The starting design is an antibody Fv modelled against the protein with UniProt accession F1RD40. It sits across a patch of strands, loops and short helices, with both its heavy and light chains touching the surface.

Target sequence: FNISVQSGYEAISQELCVVTCLKDLTSVVDIKTSSRPAMIGSLTDGSTETFWESGDEDKNKTKSITISCVKGINASYVSVHVDNSRDIGNKVTSMIFLCGKAVEDLCRIKQIDLDSRHMGWVTSELPGGDHHVIKIELKGPENTLRVRQVKVLGWKEGESIKIAGQISASVAQQKNCEA

Starting design: VH: QVQLVQSGAEVKKPGASVKVSCKASGYTFTSYSIHWVRQATGQGLEWMGRMNPYSGDTYYAQKFQGRVTMTRNTSISTAYMELSSLRSEDTAVYYCAREGFDYPYFDYWGQGTTVTVSS VL: QSVLTQPPSVSAAPGQKVTISCSGSSSNIYYEYVHWYQQLPGTAPKLLIYDNYKRPSGIPDRFSGSKSGTSATLGITGLQTGDEADYYCGTWDSSLSHGVVFGGGTKLTVL

Predicted complex (target, then binder):
Amino acid sequence: FNISVQSGYEAISQELCVVTCLKDLTSVVDIKTSSRPAMIGSLTDGSTETFWESGDEDKNKTKSITISCVKGINASYVSVHVDNSRDIGNKVTSMIFLCGKAVEDLCRIKQIDLDSRHMGWVTSELPGGDHHVIKIELKGPENTLRVRQVKVLGWKEGESIKIAGQISASVAQQKNCEA
Amino acid sequence: QVQLVQSGAEVKKPGASVKVSCKASGYTFTSYSIHWVRQATGQGLEWMGRMNPYSGDTYYAQKFQGRVTMTRNTSISTAYMELSSLRSEDTAVYYCAREGFDYPYFDYWGQGTTVTVSS
Amino acid sequence: QSVLTQPPSVSAAPGQKVTISCSGSSSNIYYEYVHWYQQLPGTAPKLLIYDNYKRPSGIPDRFSGSKSGTSATLGITGLQTGDEADYYCGTWDSSLSHGVVFGGGTKLTVL
């Protein structure tokens, strides 16, 4: 049975100097959707007023968002914004997070279930190590579903650590712990 | 070593049906949709539809609605395409193809099955 | 009548470069990923480019893909006689009852 797991955010809460090394990496990762790829810009534009809506390409199949990181990009958290209170006919009620080195090597990290009125961010901490692919499987009661934003937080190899990292929207500053 | 191996050539009369098989190996059969694409001699590729091996759900091209049935037997990792009410213009090579990662592109193809419809 | 339009043939000498166009519309290429397939004589098609520009393992980088607006382009450099084949673009078409659509194919002759 699915259990909501508190993100690693709170586990890191009192190590202030490390929190500053997380960056919003969303603009430097490759994002693929299982349908309507022209709407990917709505996932990354910083607005919760726009959305990606699944299409007929994935009708009767699992809907998904896949994030691929090039070498040197280390994702620590992935966050997904949904608004079931506005998206009445396009709700998302379950998210399964997977990661691995390649699409053929994905392992399930966790499942998060959402009630029919959920509005806001859903965040998964990613396990440490050498993963390059993150997949988010999305389920809902309707034929189509909507997601309004995706954020990827992490660090780039070779970047300086900064004390006061910027985290846009509802994602708070977080510690980045090296494996 | 993903492989799709199709059944052998068929000769049919107009009005008959044909059922082509496509046996998959080298991957988890139920994790990828199977598509069927045909090609008449000297012509281009024509998509016929897809089948999700996990659920059995199908999505057919409108041209073939009512004449095509796509099924599978998961215990032997085999997909099937049956085309009924055959006409001479159905003479073609029929391919199965595996859908790629989370989008309808075709990363592996069967060798093709020639179906000849003649009176 | 293909939903996607390709030139029926192109030709070039060994070592040269060729491009093959694929013209579509807002119901397909504009909003969807475009893929390319190579079909050598007497064989099944083979994936050459997927998701507009990505190459599967084993496809050399002299094959490239790009997309702009309602058009996609396959580029082949350093032509070899083994490249002589039919080339097809393919994508999803969101028009009623279409699904996957292909171009009419382009025969490449290497002279």

Residues are numbered sequentially along each chain, not by an antibody scheme. The heavy-chain CDR3 loop reaches from target E57 and K61 across to V103, L106 and K135, while the light-chain loops lie against target D30, K32, P37, A38 and D56. Every structure and binding effect here is computed, and none has been measured. Each variant is built on the best design so far, called the parent, and compared with it.

What does heavy-chain Y103N do to binding? Predicted binding becomes far weaker. In the parent, this CDR3 tyrosine rests against target P37 and E57, but with asparagine the antibody can no longer be placed with confidence. A small amide probably cannot replace the ring's broad packing surface, so the tyrosine stays.

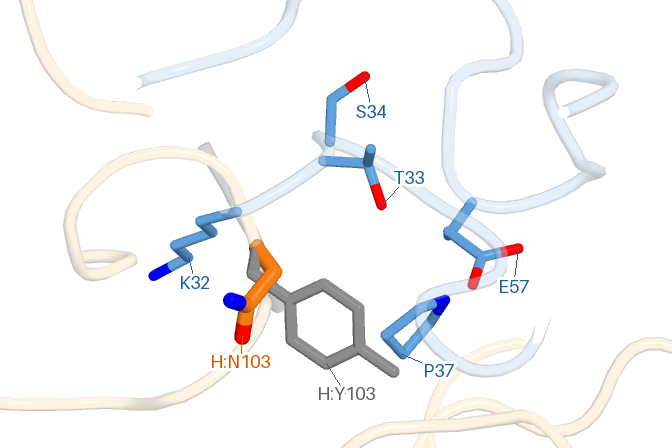
Heavy-chain Y103N near target S34, P37 and E57, with the old side chain in gray, the new one in orange and target residues in blue. Each close-up shows one of several predicted models, with close polar atoms joined by dashes; only those that persist from model to model count as bonds in the text.

How does predicted affinity respond to light-chain E32K? It rises. The CDR1 glutamate sits close to another acid, target E57, whereas lysine lies against E57 and forms salt bridges with it and with target D56. Hydrogen bonds also appear from heavy-chain Y103 to target E57, and from light-chain W92 and S94 to target D56.

Turning repulsion into attraction seems to outweigh the costs: the lysine is near positively charged target R36, and heavy-chain CDR2 gives up contacts with target N60 and the D56 backbone. This variant becomes the parent.

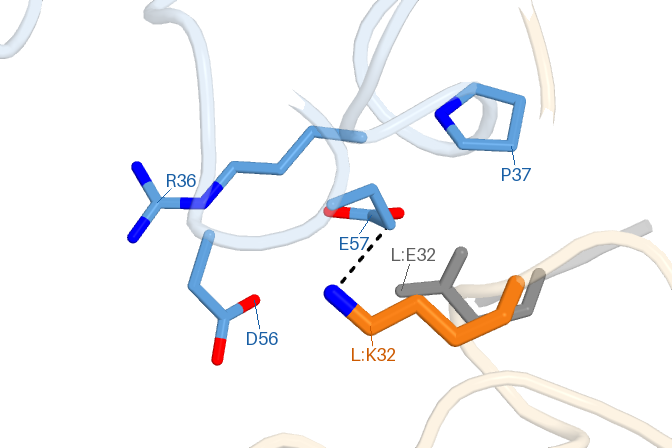
Light-chain E32K among target R36, P37, D56 and E57.

Does heavy-chain F101A improve recognition of the target? No, predicted recognition worsens sharply. The phenylalanine nestles among target T66, V103, L106 and K135, while its backbone hydrogen-bonds to target K32. The alanine variant has no reliable binding arrangement, probably because a methyl group leaves this largely nonpolar patch uncovered. The parent stands.

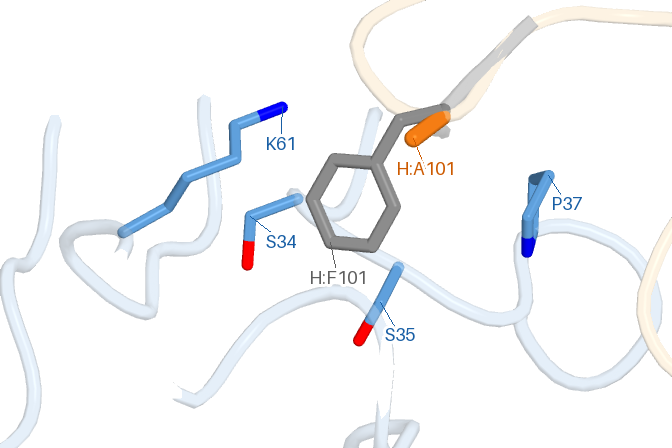
Heavy-chain F101A with target S34, S35, P37 and K61, the parent overlaid on the variant's pose.

Is light-chain S94N tolerated without loss of affinity? No, much of the predicted affinity is lost. The CDR3 serine hydrogen-bonds to target D56, and with asparagine the whole placement becomes uncertain. Asparagine can donate hydrogen bonds too, so its size or geometry may be the problem, though the contacts alone do not explain so large a drop. Serine is kept.

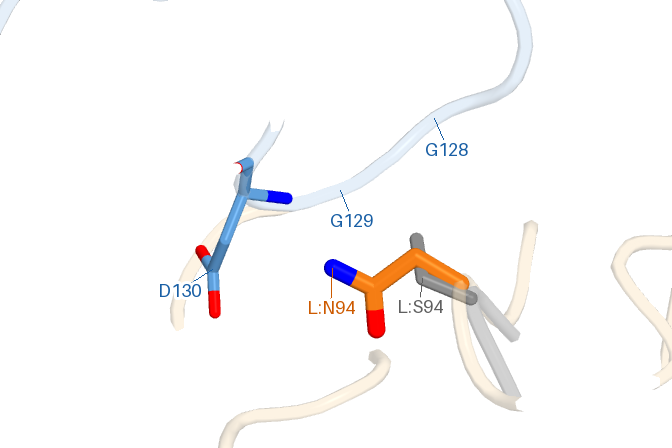
Light-chain S94N with target G128, G129 and D130, the parent overlaid on the variant's pose.

What consequence does heavy-chain Y105Q have for binding? Modelled binding becomes much weaker. This tyrosine only grazes target K32, yet glutamine leaves no convincing model of the complex. So faint a contact cannot account for the result. The ring may instead support the CDR3 loop or the pairing of the two chains, and it stays in place.

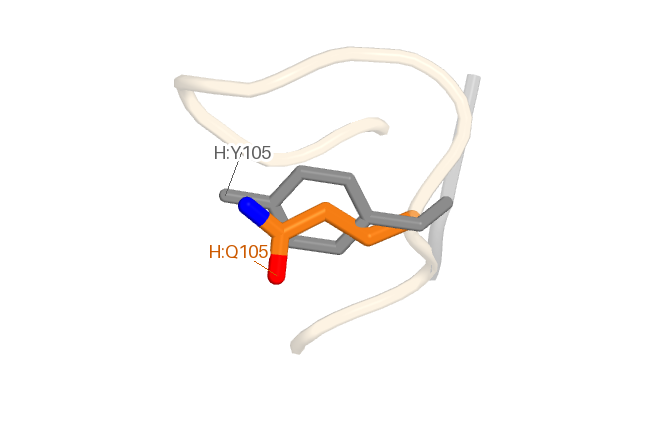
Heavy-chain Y105Q, the parent overlaid on the variant's pose, with no target residue close enough to draw.

What happens to predicted affinity with light-chain K54H? It falls steeply. The CDR2 lysine forms a salt bridge with target D30, while the histidine variant cannot be positioned reliably. Histidine is shorter and mostly uncharged at neutral pH, which likely makes it a poor partner for the aspartate. The change is dropped.

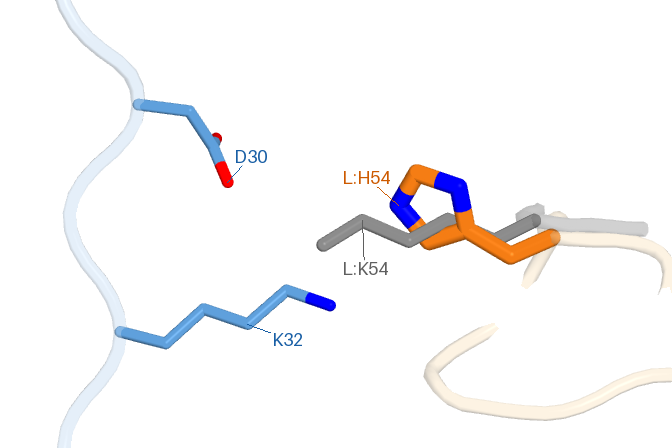
Light-chain K54H with target D30 and K32.

Does heavy-chain R50D confer better recognition? Yes, predicted recognition improves. The CDR2 arginine hydrogen-bonds to the backbone of target E57 and K59, but it also presses against target K61, positive against positive. Aspartate instead makes a salt bridge with target K59, suggesting that an acid better suits this lysine-bearing loop.

Elsewhere, light-chain Y33 gains a hydrogen bond to the target T33 backbone, light-chain Y53 gains one to target D30, and light-chain D51 settles against target K32. Heavy-chain Y103 loses its packing against target P37. This variant is the new parent, carrying light-chain E32K with it.

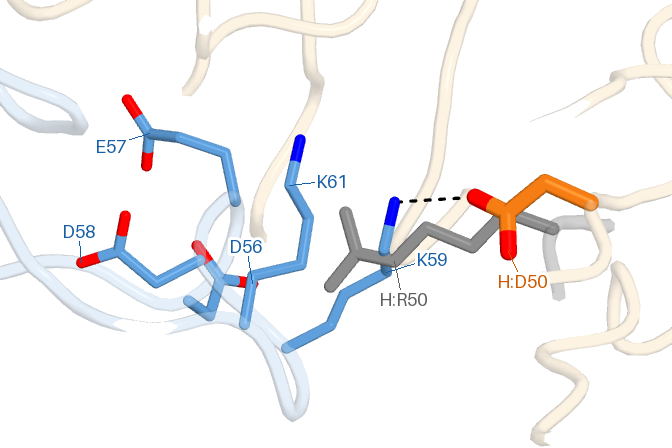
Heavy-chain R50D beside target D56, E57, D58, K59 and K61.

Is light-chain H98K tolerated? Yes, with predicted affinity about unchanged. The CDR3 histidine only brushes target D56, whereas lysine lies against it and forms a salt bridge. Meanwhile, light-chain Y31 loses its backbone hydrogen bond and packing with target A38, which may cancel the gain. With no clear advantage, the change is not carried forward.

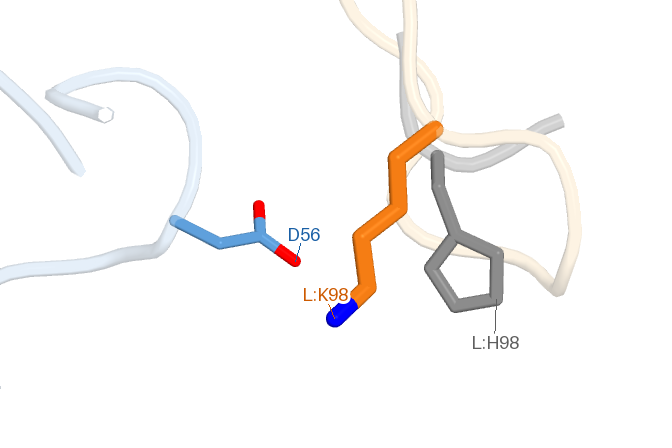
Light-chain H98K next to target D56.

What does heavy-chain F101W do to binding? Predicted binding becomes far weaker. Tryptophan keeps the backbone hydrogen bond to target K32 and still meets target V103, L106 and K135, but no longer T66. Heavy-chain Y32 picks up contacts with target E104, while the light chain loses packing against target A38 and K32 and its hydrogen bond to target T33.

The larger ring may be nudging the antibody out of position. Since alanine also fares badly, the site appears to need a close match in size and shape. Phenylalanine remains.

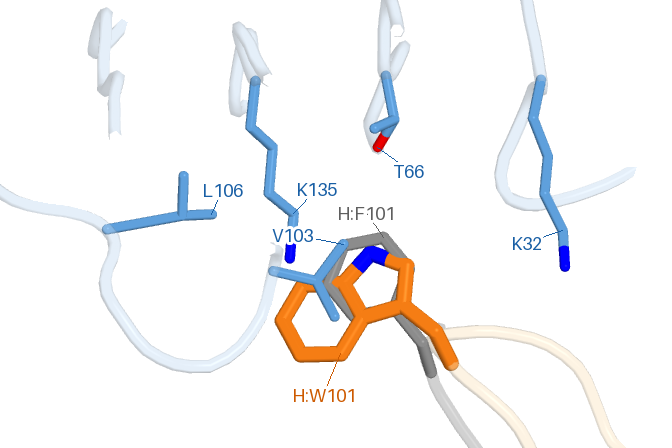
Heavy-chain F101W among target K32, T66, V103, L106 and K135.

How does predicted affinity respond to heavy-chain S33A? It holds roughly steady. Neither side chain makes a lasting contact with the target from this CDR1 position. Around it, heavy-chain D50 switches its salt bridge from target K59 to K61, and light-chain H98 gains a hydrogen bond to target D56. Heavy-chain Y59 leaves target K59, and light-chain Y31 loses its backbone bond to target A38. These shifts seem to balance, and the parent is unchanged.

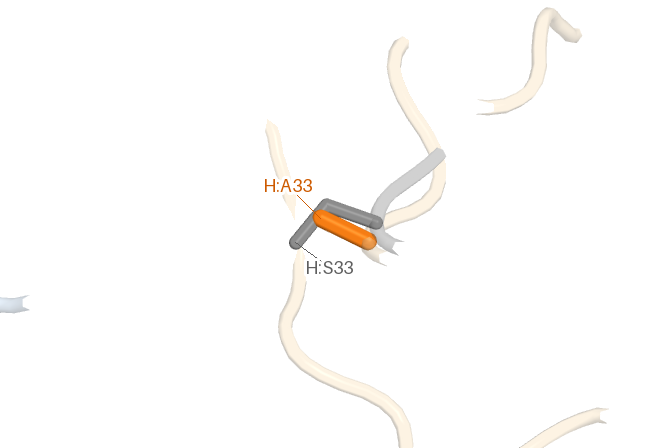
Heavy-chain S33A, with no target residue close enough to draw.

Does light-chain Y31D improve recognition of the target? Yes, modelled recognition improves. The CDR1 tyrosine leans on target A38 and M39 and shares a backbone hydrogen bond with A38. Aspartate trades these for a salt bridge with target R36. That arginine is the positive charge close to light-chain K32, so an acid here may also ease their repulsion. The change joins the parent.

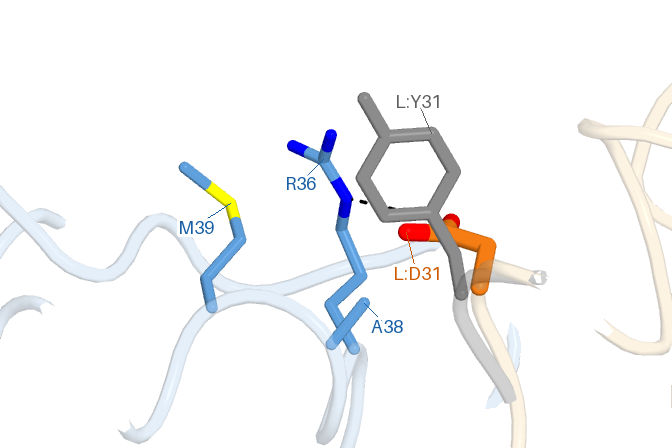
Light-chain Y31D beside target R36, A38 and M39.

Can heavy-chain Y59Q be made without losing affinity? Yes, predicted affinity stays about the same. The CDR2 tyrosine rests against target K59, while glutamine finds no consistent partner. Target K59 also loses its salt bridge with heavy-chain D50 and its packing with light-chain W92, as light-chain H98 gains a hydrogen bond to target D56. The contacts around target K59 thus look exchangeable, but the parent keeps its tyrosine.

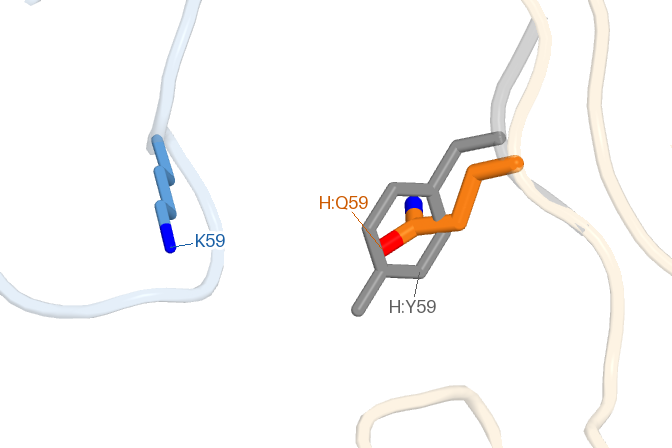
Heavy-chain Y59Q with target K59.

What consequence does heavy-chain E99W have for binding? Computed binding becomes much weaker. The glutamate, at the base of CDR3, forms a salt bridge with target K61, and tryptophan leaves the antibody without a dependable placement. The lost charge, the added bulk or both could be responsible. Glutamate is retained.

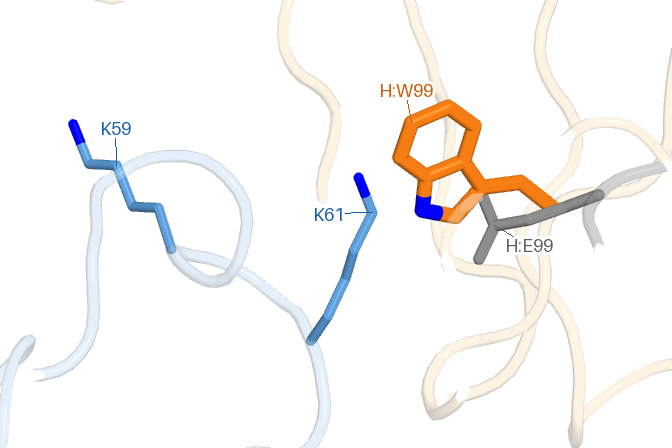
Heavy-chain E99W with target K59 and K61.

What happens to predicted affinity with light-chain Y33S? It falls a long way. The CDR1 tyrosine lies against target K32 and P37 and hydrogen-bonds to the T33 backbone, whereas serine scarcely reaches P37. Light-chain Y53 and K54 also let go of target D30, and heavy-chain F101 leaves target L106. New heavy-chain contacts with target S34, T66 and E104 do not compensate. The ring probably helps seat its neighbours, and it is kept.

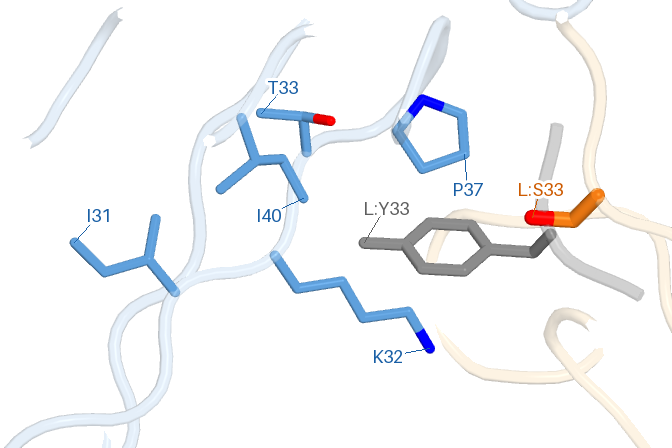
Light-chain Y33S among target I31, K32, T33, P37 and I40.

The best design overall combines light-chain E32K, heavy-chain R50D and light-chain Y31D. It is predicted to bind far better than the starting design, and its interface is modelled with confidence.

Final design: VH: QVQLVQSGAEVKKPGASVKVSCKASGYTFTSYSIHWVRQATGQGLEWMGDMNPYSGDTYYAQKFQGRVTMTRNTSISTAYMELSSLRSEDTAVYYCAREGFDYPYFDYWGQGTTVTVSS VL: QSVLTQPPSVSAAPGQKVTISCSGSSSNIYDKYVHWYQQLPGTAPKLLIYDNYKRPSGIPDRFSGSKSGTSATLGITGLQTGDEADYYCGTWDSSLSHGVVFGGGTKLTVL

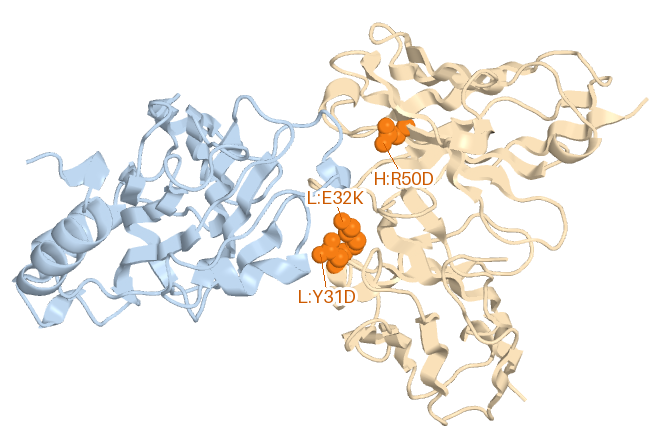
The whole final complex, with the target in pale blue, the antibody in pale orange and the side chains that differ from the start as orange spheres.

For this target, the predictions favor charges matched patch by patch. That means acids at heavy-chain 50 and 99 facing target K59 and K61, an acid at light-chain 31 facing target R36, and lysines at light-chain 32 for target D56 and E57 and at light-chain 54 for target D30. They also favor well-fitted rings: phenylalanine at heavy-chain 101 against target V103 and L106, and tyrosines at heavy-chain 103 and 105 and light-chain 33. At light-chain 94, they prefer the small hydroxyl side chain of serine.

Heavy-chain 33 and 59 and light-chain 98 appear more forgiving, and an extra salt bridge does not guarantee a gain. The predictions argue against trading the key rings for smaller side chains, enlarging heavy-chain 101, replacing the charged residues at heavy-chain 99 or light-chain 54, and leaving like charges facing target E57 or K61.